The target is a protein from Micromonospora annotated as a putative acetyltransferase of the GNAT superfamily, and the sequence used may be just one domain of it. The site lies mainly on beta strands and adjoining loops, mixing acidic side chains with exposed hydrophobic ones. The binder is a 117-residue nanobody, numbered sequentially rather than by an antibody scheme.

Target sequence: MSSEEQALVAEELIDSVERGRFELYRDGELVGWLYYTHLKPNRYALRHTEVESSHQHQGVAGAMVRRVFDEIRAREGTITAICPFVVEFLSRTTTYADLIDARHPGYSDRAAAESAQAKTGG

Starting nanobody: DVQLVESGGGVVQPGGSLRLSCVASGYSISDFPMGWYRQAPGKEREKVAHIITEDHMFYADSAKGRFTISRDESKNTVYLQMNSLRPEDTAAYYCRAQAFDTGEKYWGQGTLVTVSS

Co-folded model of the target and the binder:
């Protein structure tokens, strides 16, 4: 990447309540999105992660998940890990373990999350 | 099918103003992040301004303070107001729509802006 692109890339996470998803933008371009369901009292069920096709294999999903976790922490919320990518991400680190909802943690095994997604369509 | 038609380009003197328009058909602009790009001769196409919502806009450093992106949903049109134009703003200006559901990009044909003394 050119030094100009690296220096000017503004990365912004936008919560699209109407679409039920967090959206990651880089310099105003939509690069990824993560669907959620917001449940009482303040729990985010993270259901499905997508990366725009031309930005795949560039670390977008990981960058987005970290920003989403930081945002949910700032909202004093918890997460339910449903999305296979989120489940895998959490399996590789303890940094965000405090966000996992104690009563509704979701899946801890990526294969289980993938199997469940196939049955429900998502 | 998504179609974008730009207009409003022309020849202006340094310090002048132009307003570019991009009329969309085949969809509502409220369903797409919209943006303006430009390409000067011998250079790569670069981002100029994007509008995601009325409260979320991006401007390249070269455009901040001089250019304003806006939209009029009733006319299905996106605008780029360009003030205090400089010779280095000379380029073909392209409108771009990006689908929220896939991220796929659609481009207009471009409109030429020439800033010369």
């Amino acid at each position: 990447m050119s030094s100009e692109e690296q220096a000017l890339v503004a990365e912004e996470l936008i919560d699209s309540v109407e679409r039920g998803r967090f959206e990651l933008y880089r310099d105003g371009e939509l690069v990824g999105w993560l669907y959620y369901t917001h449940l009482k009292p303040n729990r985010y069920a993270l259901r499905h992660t997508e990366v725009e096709s031309s930005h795949q294999h560039q670390g977008v999903a990981g960058a987005m998940v970290r920003r989403v976790f930081d945002e949910i922490r700032a909202r004093e919320g918890t997460i339910t890990a449903i999305c296979p990518f989120v489940v895998e991400f959490l399996s590789r680190t303890t940094t965000y373990a405090d966000l996992i909802d104690a009563r509704h943690p979701g899946y801890s095994d990526r294969a289980a999350a993938e199997s469940a997604q196939a049955k429900t369509g998502g | 099918d998504v179609q974008l038609v730009e207009s409003g380009g022309g020849v202006v003197q340094p310090g002048g103003s132009l307003r570019l328009s991009c009329v969309a058909s085949g969809y509502s602009i409220s369903d797409f992040p919209m943006g303006w790009y430009r390409q000067a001769p011998g250079k790569e196409r670069e981002k100029v301004a994007h509008i995601i919502t009325e409260d979320h806009m991006f401007y390249a450093d070269s455009a901040k303070g001089r250019f304003t992106i806006s939209r009029d949903e009733s006319k299905n049109t996106v605008y780029l107001q360009m003030n205090s134009l400089r010779p280095e703003d000379t380029a073909a200006y392209y409108c771009r729509a990006q689908a929220f559901d896939t991220g796929e990009k659609y481009w207009g044909q471009g409109t030429l802006v020439t800033v010369s003394s």

All structures and binding outcomes here come from computer prediction, not measurement. Each design makes one change to the working design, meaning the best one so far.

## Design 1: Pro33Val

Binder Pro33, in CDR1, only grazes target Tyr25. The predicted effect of Pro33Val on binding is positive, so it enters the working design.

Valine lightly touches target Tyr25, Gly28 and Leu30. Elsewhere, binder Arg96 forms a salt bridge with target Glu29, and binder Lys105 reaches target Glu52 and Ser54, while packing less on Glu29. Binder His50 loses a hydrogen bond to the backbone of target Asp27. A small branched side chain may suit this hydrophobic patch, though the neighboring shifts could also contribute.

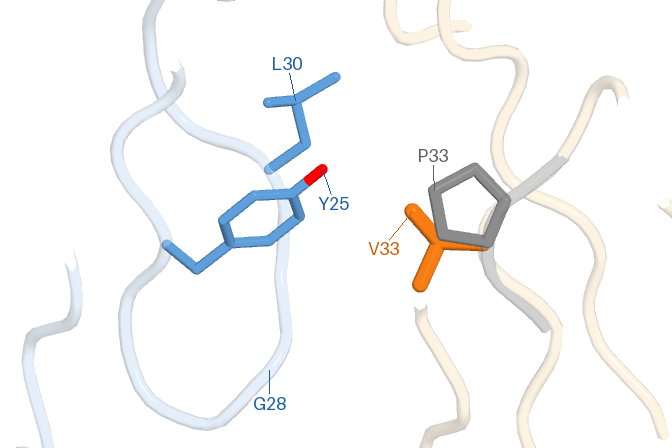
Pro33Val beside target Tyr25, Gly28 and Leu30, with the old side chain gray, the new one orange and target residues blue. In every panel, a dashed line is a polar contact in that particular model; the text follows the consensus of the predictions, so the two can differ.

## Design 2: Gly103Thr

Binder Gly103, in CDR3, brushes target Trp33 and Glu52. Gly103Thr is predicted to weaken affinity greatly.

No reliable bound arrangement emerges. Glycine may be needed for its small size, or for backbone angles that other residues adopt poorly.

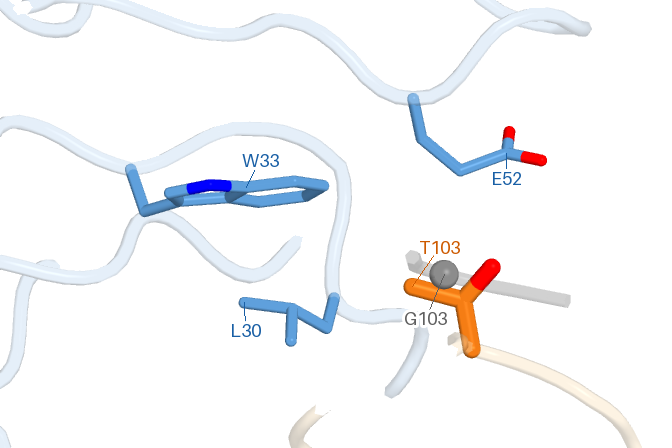
Gly103Thr with target Leu30, Trp33 and Glu52.

## Design 3: His56Trp

Binder His56, in CDR2, rests against target Ile14. The computed call for His56Trp is a large loss.

Tryptophan contacts target Glu12, Ile14 and Tyr25, so touching more does not ensure a better design. A bulky, mostly nonpolar ring may be a poor neighbor for the Glu12 carboxylate.

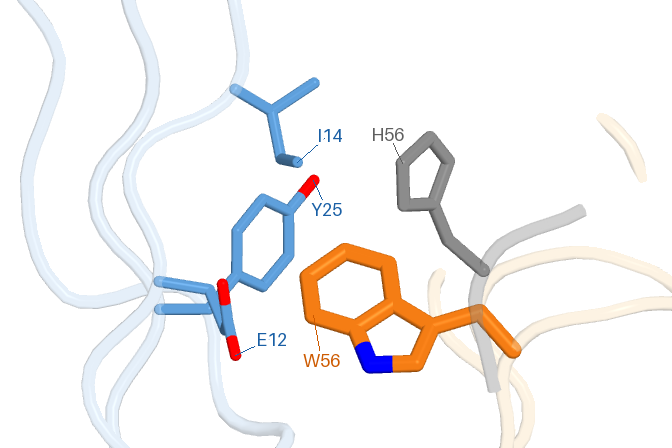
His56Trp with target Glu12, Ile14 and Tyr25.

## Design 4: Phe100Asn

Binder Phe100, in CDR3, lies against target Arg19, and its backbone hydrogen-bonds to target Arg21. After Phe100Asn, modelled binding is sharply reduced.

The nanobody has no convincing placement. A short amide probably cannot replace the broad face that an aromatic ring offers arginine.

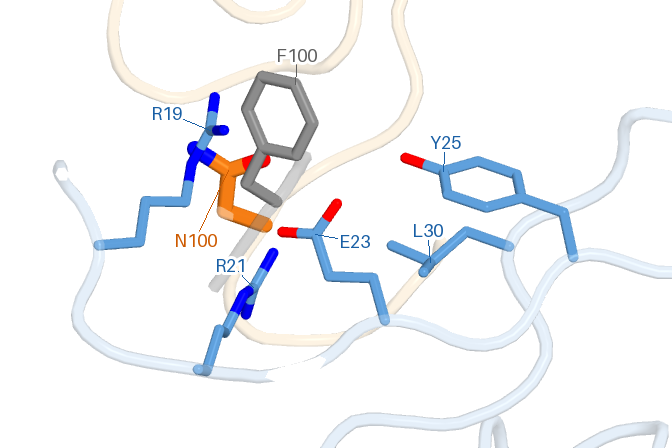
Phe100Asn with target Arg19, Arg21 and nearby residues.

## Design 5: Arg96Ile

Binder Arg96, at the base of CDR3, makes a salt bridge with target Glu29. The Arg96Ile variant is predicted to enhance affinity, and it becomes the working design.

Isoleucine has no consistent target contact. Binder Lys47 and Lys105 now pack against target Glu29, while binder His50 stops doing so and Lys105 lets go of target Glu52 and Ser54. With two lysines available to Glu29, a third positive charge may be surplus.

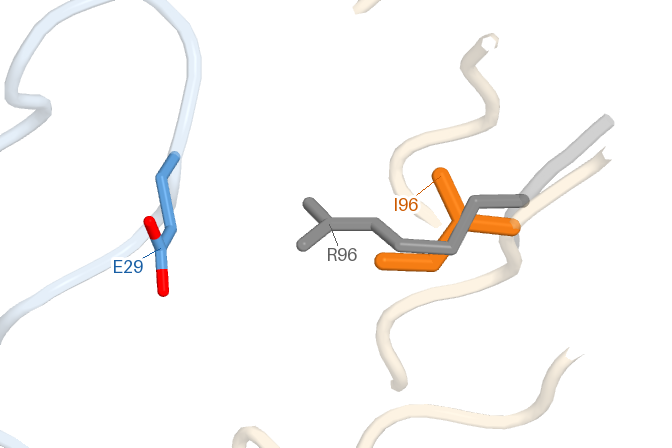
Arg96Ile with target Glu29.

## Design 6: Phe100Ile

Binder Phe100 still contacts target Arg19 with its ring and Arg21 with its backbone. Given Phe100Ile, the nanobody is expected to bind much worse.

Both contacts survive, and binder Ile52 gains one with target Gly28, so the contacts alone don't explain the drop. Hydrophobicity is apparently not enough; the flat ring may matter.

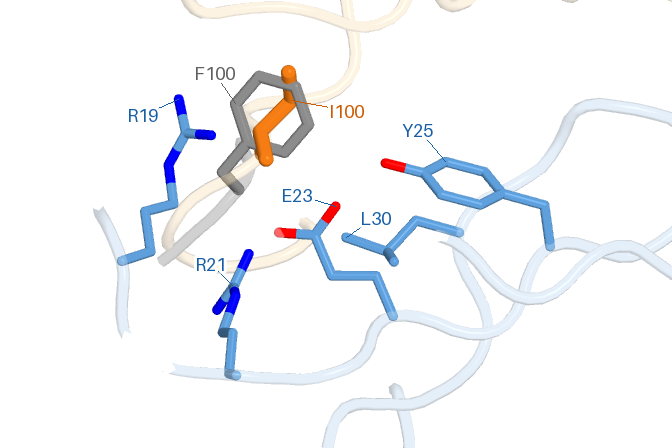
Phe100Ile with target Arg19, Arg21 and nearby residues.

## Design 7: His56Leu

His56Leu replaces the binder's imidazole on target Ile14 with an aliphatic side chain. Its predicted effect on binding is strongly negative.

The complex is not modelled with confidence. Leucine should suit Ile14, but it offers nothing polar to nearby target Glu12, which may be the problem.

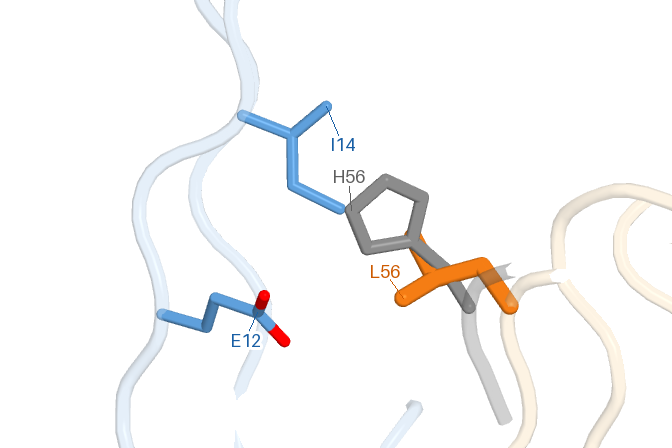
His56Leu overlaid on the earlier pose, with target Glu12 and Ile14.

## Design 8: Thr102Ile

Binder Thr102, in CDR3, makes only glancing contact with target Trp33. Thr102Ile greatly weakens predicted affinity.

No dependable docking results. So faint a contact explains little, but the loop may need threonine's hydroxyl or its smaller size.

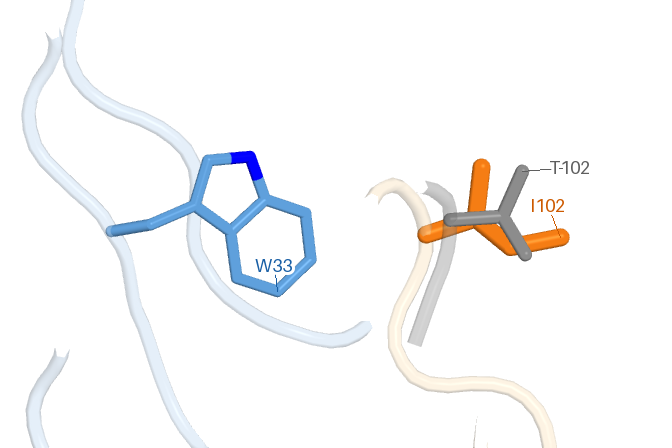
Thr102Ile overlaid on the earlier pose, with target Trp33.

## Design 9: Phe58Trp

Binder Phe58, in CDR2, covers target Asp27 and Gly28. For Phe58Trp, the predicted verdict is a heavy loss.

The binding mode becomes uncertain. The target's loop presumably accommodates a phenyl ring more easily than the larger indole.

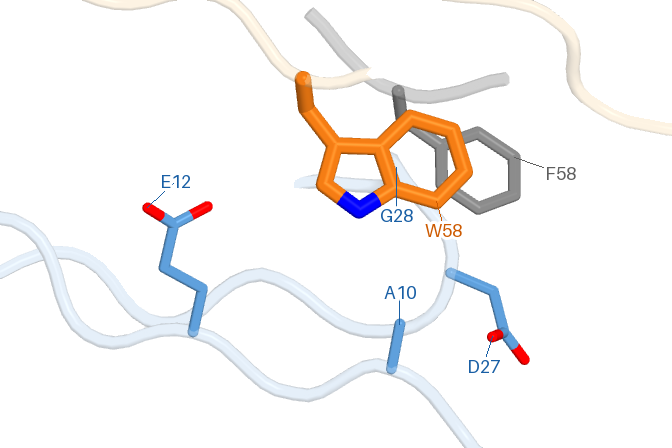
Phe58Trp with target Ala10, Glu12, Asp27 and Gly28.

## Design 10: Phe100Lys

Phe100Lys puts a positive charge where the binder's ring meets target Arg19. Modelled binding after this change is reduced.

Lysine keeps the Arg19 packing and the backbone bond to target Arg21. Binder Asp31 gains a salt bridge to Arg19, and binder Phe58 reaches target Ala10. The new bridge may cushion the loss, which is milder than with asparagine or isoleucine, but the ring still seems the better partner.

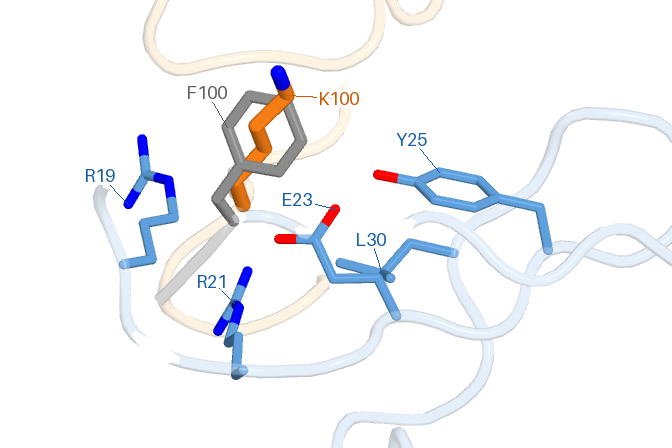
Phe100Lys with target Arg19, Arg21 and nearby residues.

## Design 11: Gly103Pro

Gly103Pro stiffens the binder's backbone where it skims target Trp33 and Glu52. The variant is computed to reduce affinity severely.

It yields no trustworthy complex. Proline's restricted backbone may be incompatible with this turn of CDR3.

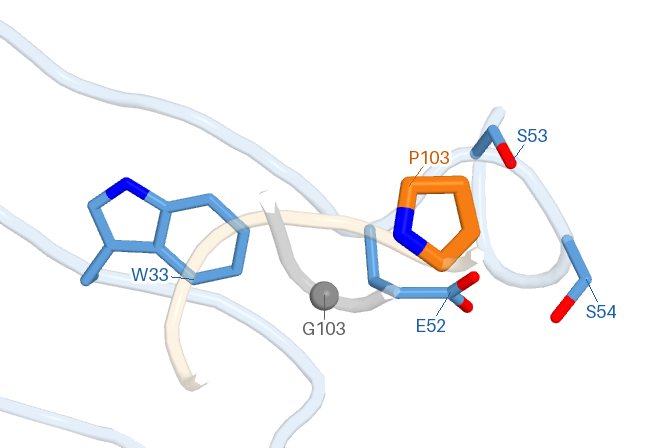
Gly103Pro overlaid on the earlier pose, with target Trp33, Glu52, Ser53 and Ser54.

## Design 12: Gly103Leu

Gly103Leu adds a hydrophobic side chain at the binder's same light contact with target Trp33 and Glu52. With it, the nanobody is predicted to bind far worse.

Again the placement is unreliable. Any benefit from lying near tryptophan is probably outweighed by crowding or loop strain.

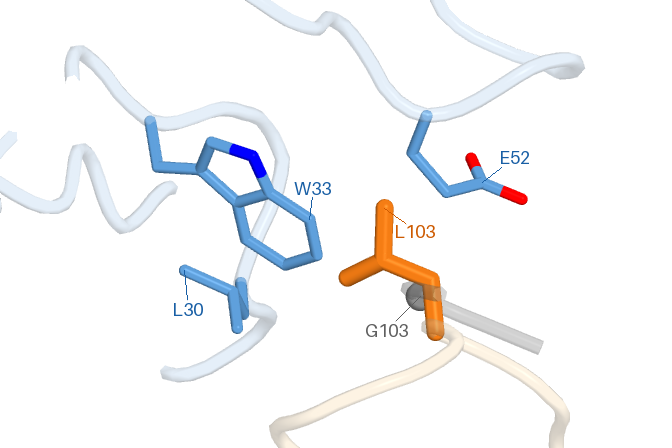
Gly103Leu with target Leu30, Trp33 and Glu52.

## Design 13: Gly103Ser

Gly103Ser swaps the binder glycine bordering target Trp33 and Glu52 for a small polar residue. The modelled effect on binding is negative.

Serine sits against both residues, and binder Phe58 picks up target Ala10. The penalty is smaller than for threonine, proline or leucine, suggesting that a small side chain can fit, though at a cost.

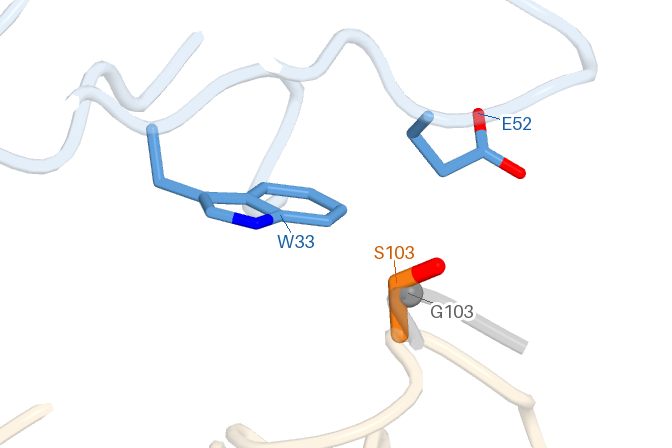
Gly103Ser with target Trp33 and Glu52.

## Design 14: Lys105Leu

Binder Lys105, in CDR3, lies along target Glu29 and forms a salt bridge with it. Lys105Leu is expected to weaken affinity drastically.

No well-defined complex is predicted. Leucine cannot pair with a carboxylate, and this charge, unlike that of binder Arg96, appears to be needed.

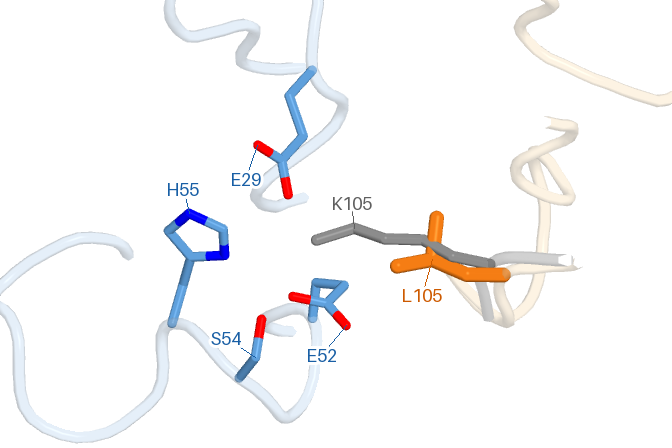
Lys105Leu overlaid on the earlier pose, with target Glu29, Glu52, Ser54 and His55.

## Design 15: His56Ile

His56Ile puts a branched hydrocarbon where the binder's histidine meets target Ile14. The computed call is a loss.

Isoleucine keeps that contact, and binder Lys47 gains a hydrogen bond to the backbone of target Asp27. The lack of a polar group for target Glu12 may again be the cost, though the contacts don't show why leucine fares worse.

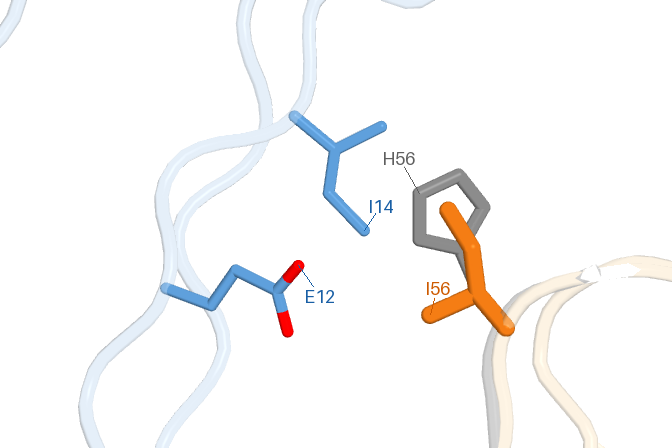
His56Ile with target Glu12 and Ile14.

## Design 16: His56Lys

His56Lys trades the binder's ring on target Ile14 for a flexible, charged chain. Predicted binding is essentially unchanged, and the working design keeps histidine.

Lysine lies against Ile14 and forms a salt bridge with target Glu12. Histidine hydrogen-bonds to Glu12 in the starting model, so both probably succeed by combining a packing surface with a polar tip.

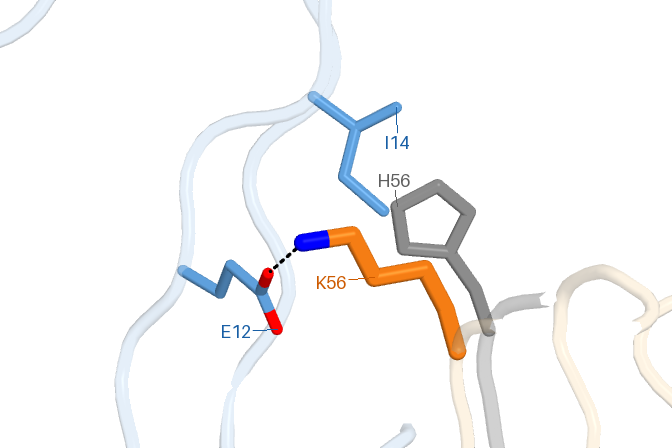
His56Lys with target Glu12 and Ile14.

## Design 17: Thr102Leu

Thr102Leu enlarges the binder residue that just reaches target Trp33. In the prediction, this is a strongly affinity-reducing change.

As with isoleucine, no credible pose is found. Both remove the hydroxyl and add bulk, so either could be responsible.

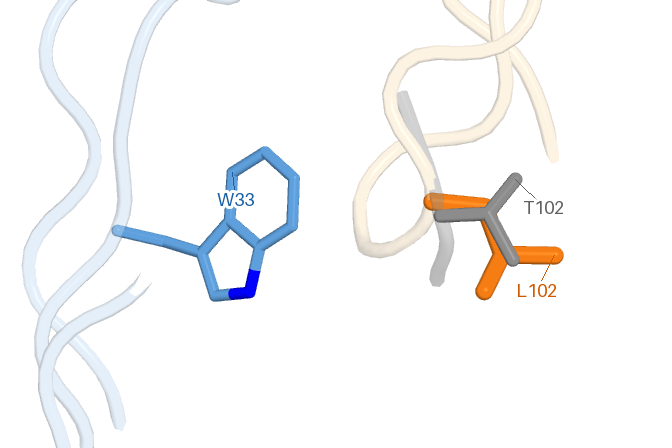
Thr102Leu overlaid on the earlier pose, with target Trp33.

## Design 18: His50Thr

Binder His50, in CDR2, sits against target Gly28. Given His50Thr, the nanobody is expected to bind better, and the change is kept.

Threonine retains the packing and adds a hydrogen bond to the Gly28 backbone. Binder Lys47 moves its hydrogen bond from the backbone of target Arg26 to that of Asp27, and loses packing on Glu29 while keeping the salt bridge. A short hydroxyl-bearing side chain probably fits this exposed backbone better than imidazole does.

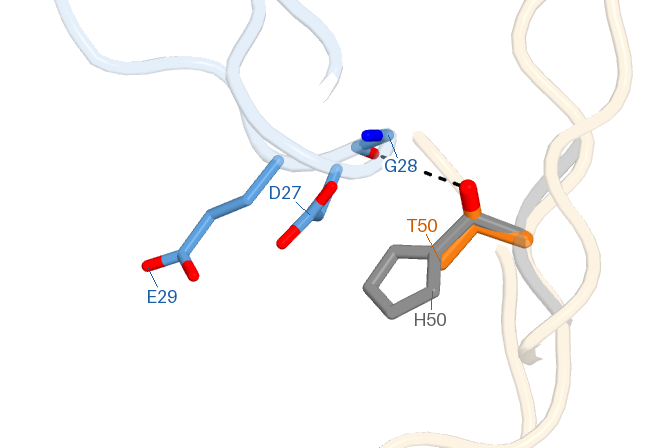
His50Thr with target Asp27, Gly28 and Glu29.

## What this target wants

The best design combines Pro33Val, Arg96Ile and His50Thr. It is predicted to bind far better than the starting nanobody, with a confidently modelled interface.

Final nanobody: DVQLVESGGGVVQPGGSLRLSCVASGYSISDFVMGWYRQAPGKEREKVATIITEDHMFYADSAKGRFTISRDESKNTVYLQMNSLRPEDTAAYYCIAQAFDTGEKYWGQGTLVTVSS

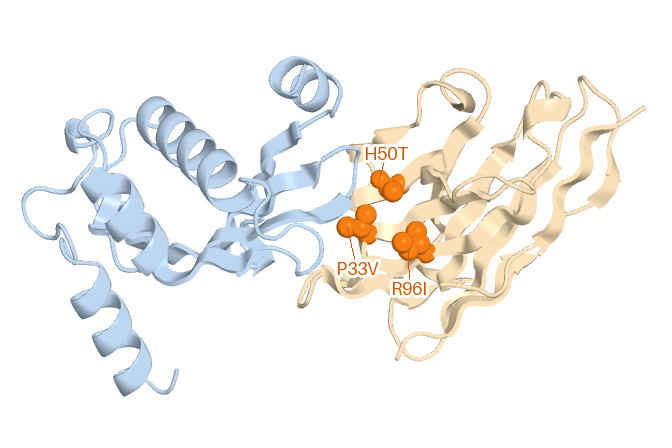
The whole final complex, with the target pale blue, the binder pale orange and the changed side chains as orange spheres.

Around the target's Asp27 to Glu29 loop, the predictions favor a small hydrogen-bonding residue at binder position 50, phenylalanine at 58 and a positive charge at 105. Framework Lys47 supplies a second salt bridge to target Glu29, while binder position 96 does better with isoleucine than arginine. Valine is preferred over proline at binder position 33.

On the target's strands, the models favor histidine or lysine at binder position 56, serving both Ile14 and Glu12. Binder Ile52 covers target Ile14 and Tyr25, and binder Gln98 packs against and hydrogen-bonds to target Leu30, although neither is varied here. Target Arg19 is best met by the aromatic ring of binder Phe100.

The predictions argue against hydrophobic replacements at binder positions 56, 102 and 105, a larger ring at 58, and loss of the ring at 100. They also favor keeping binder Gly103, where every tested side chain lowers predicted binding despite how little the glycine touches.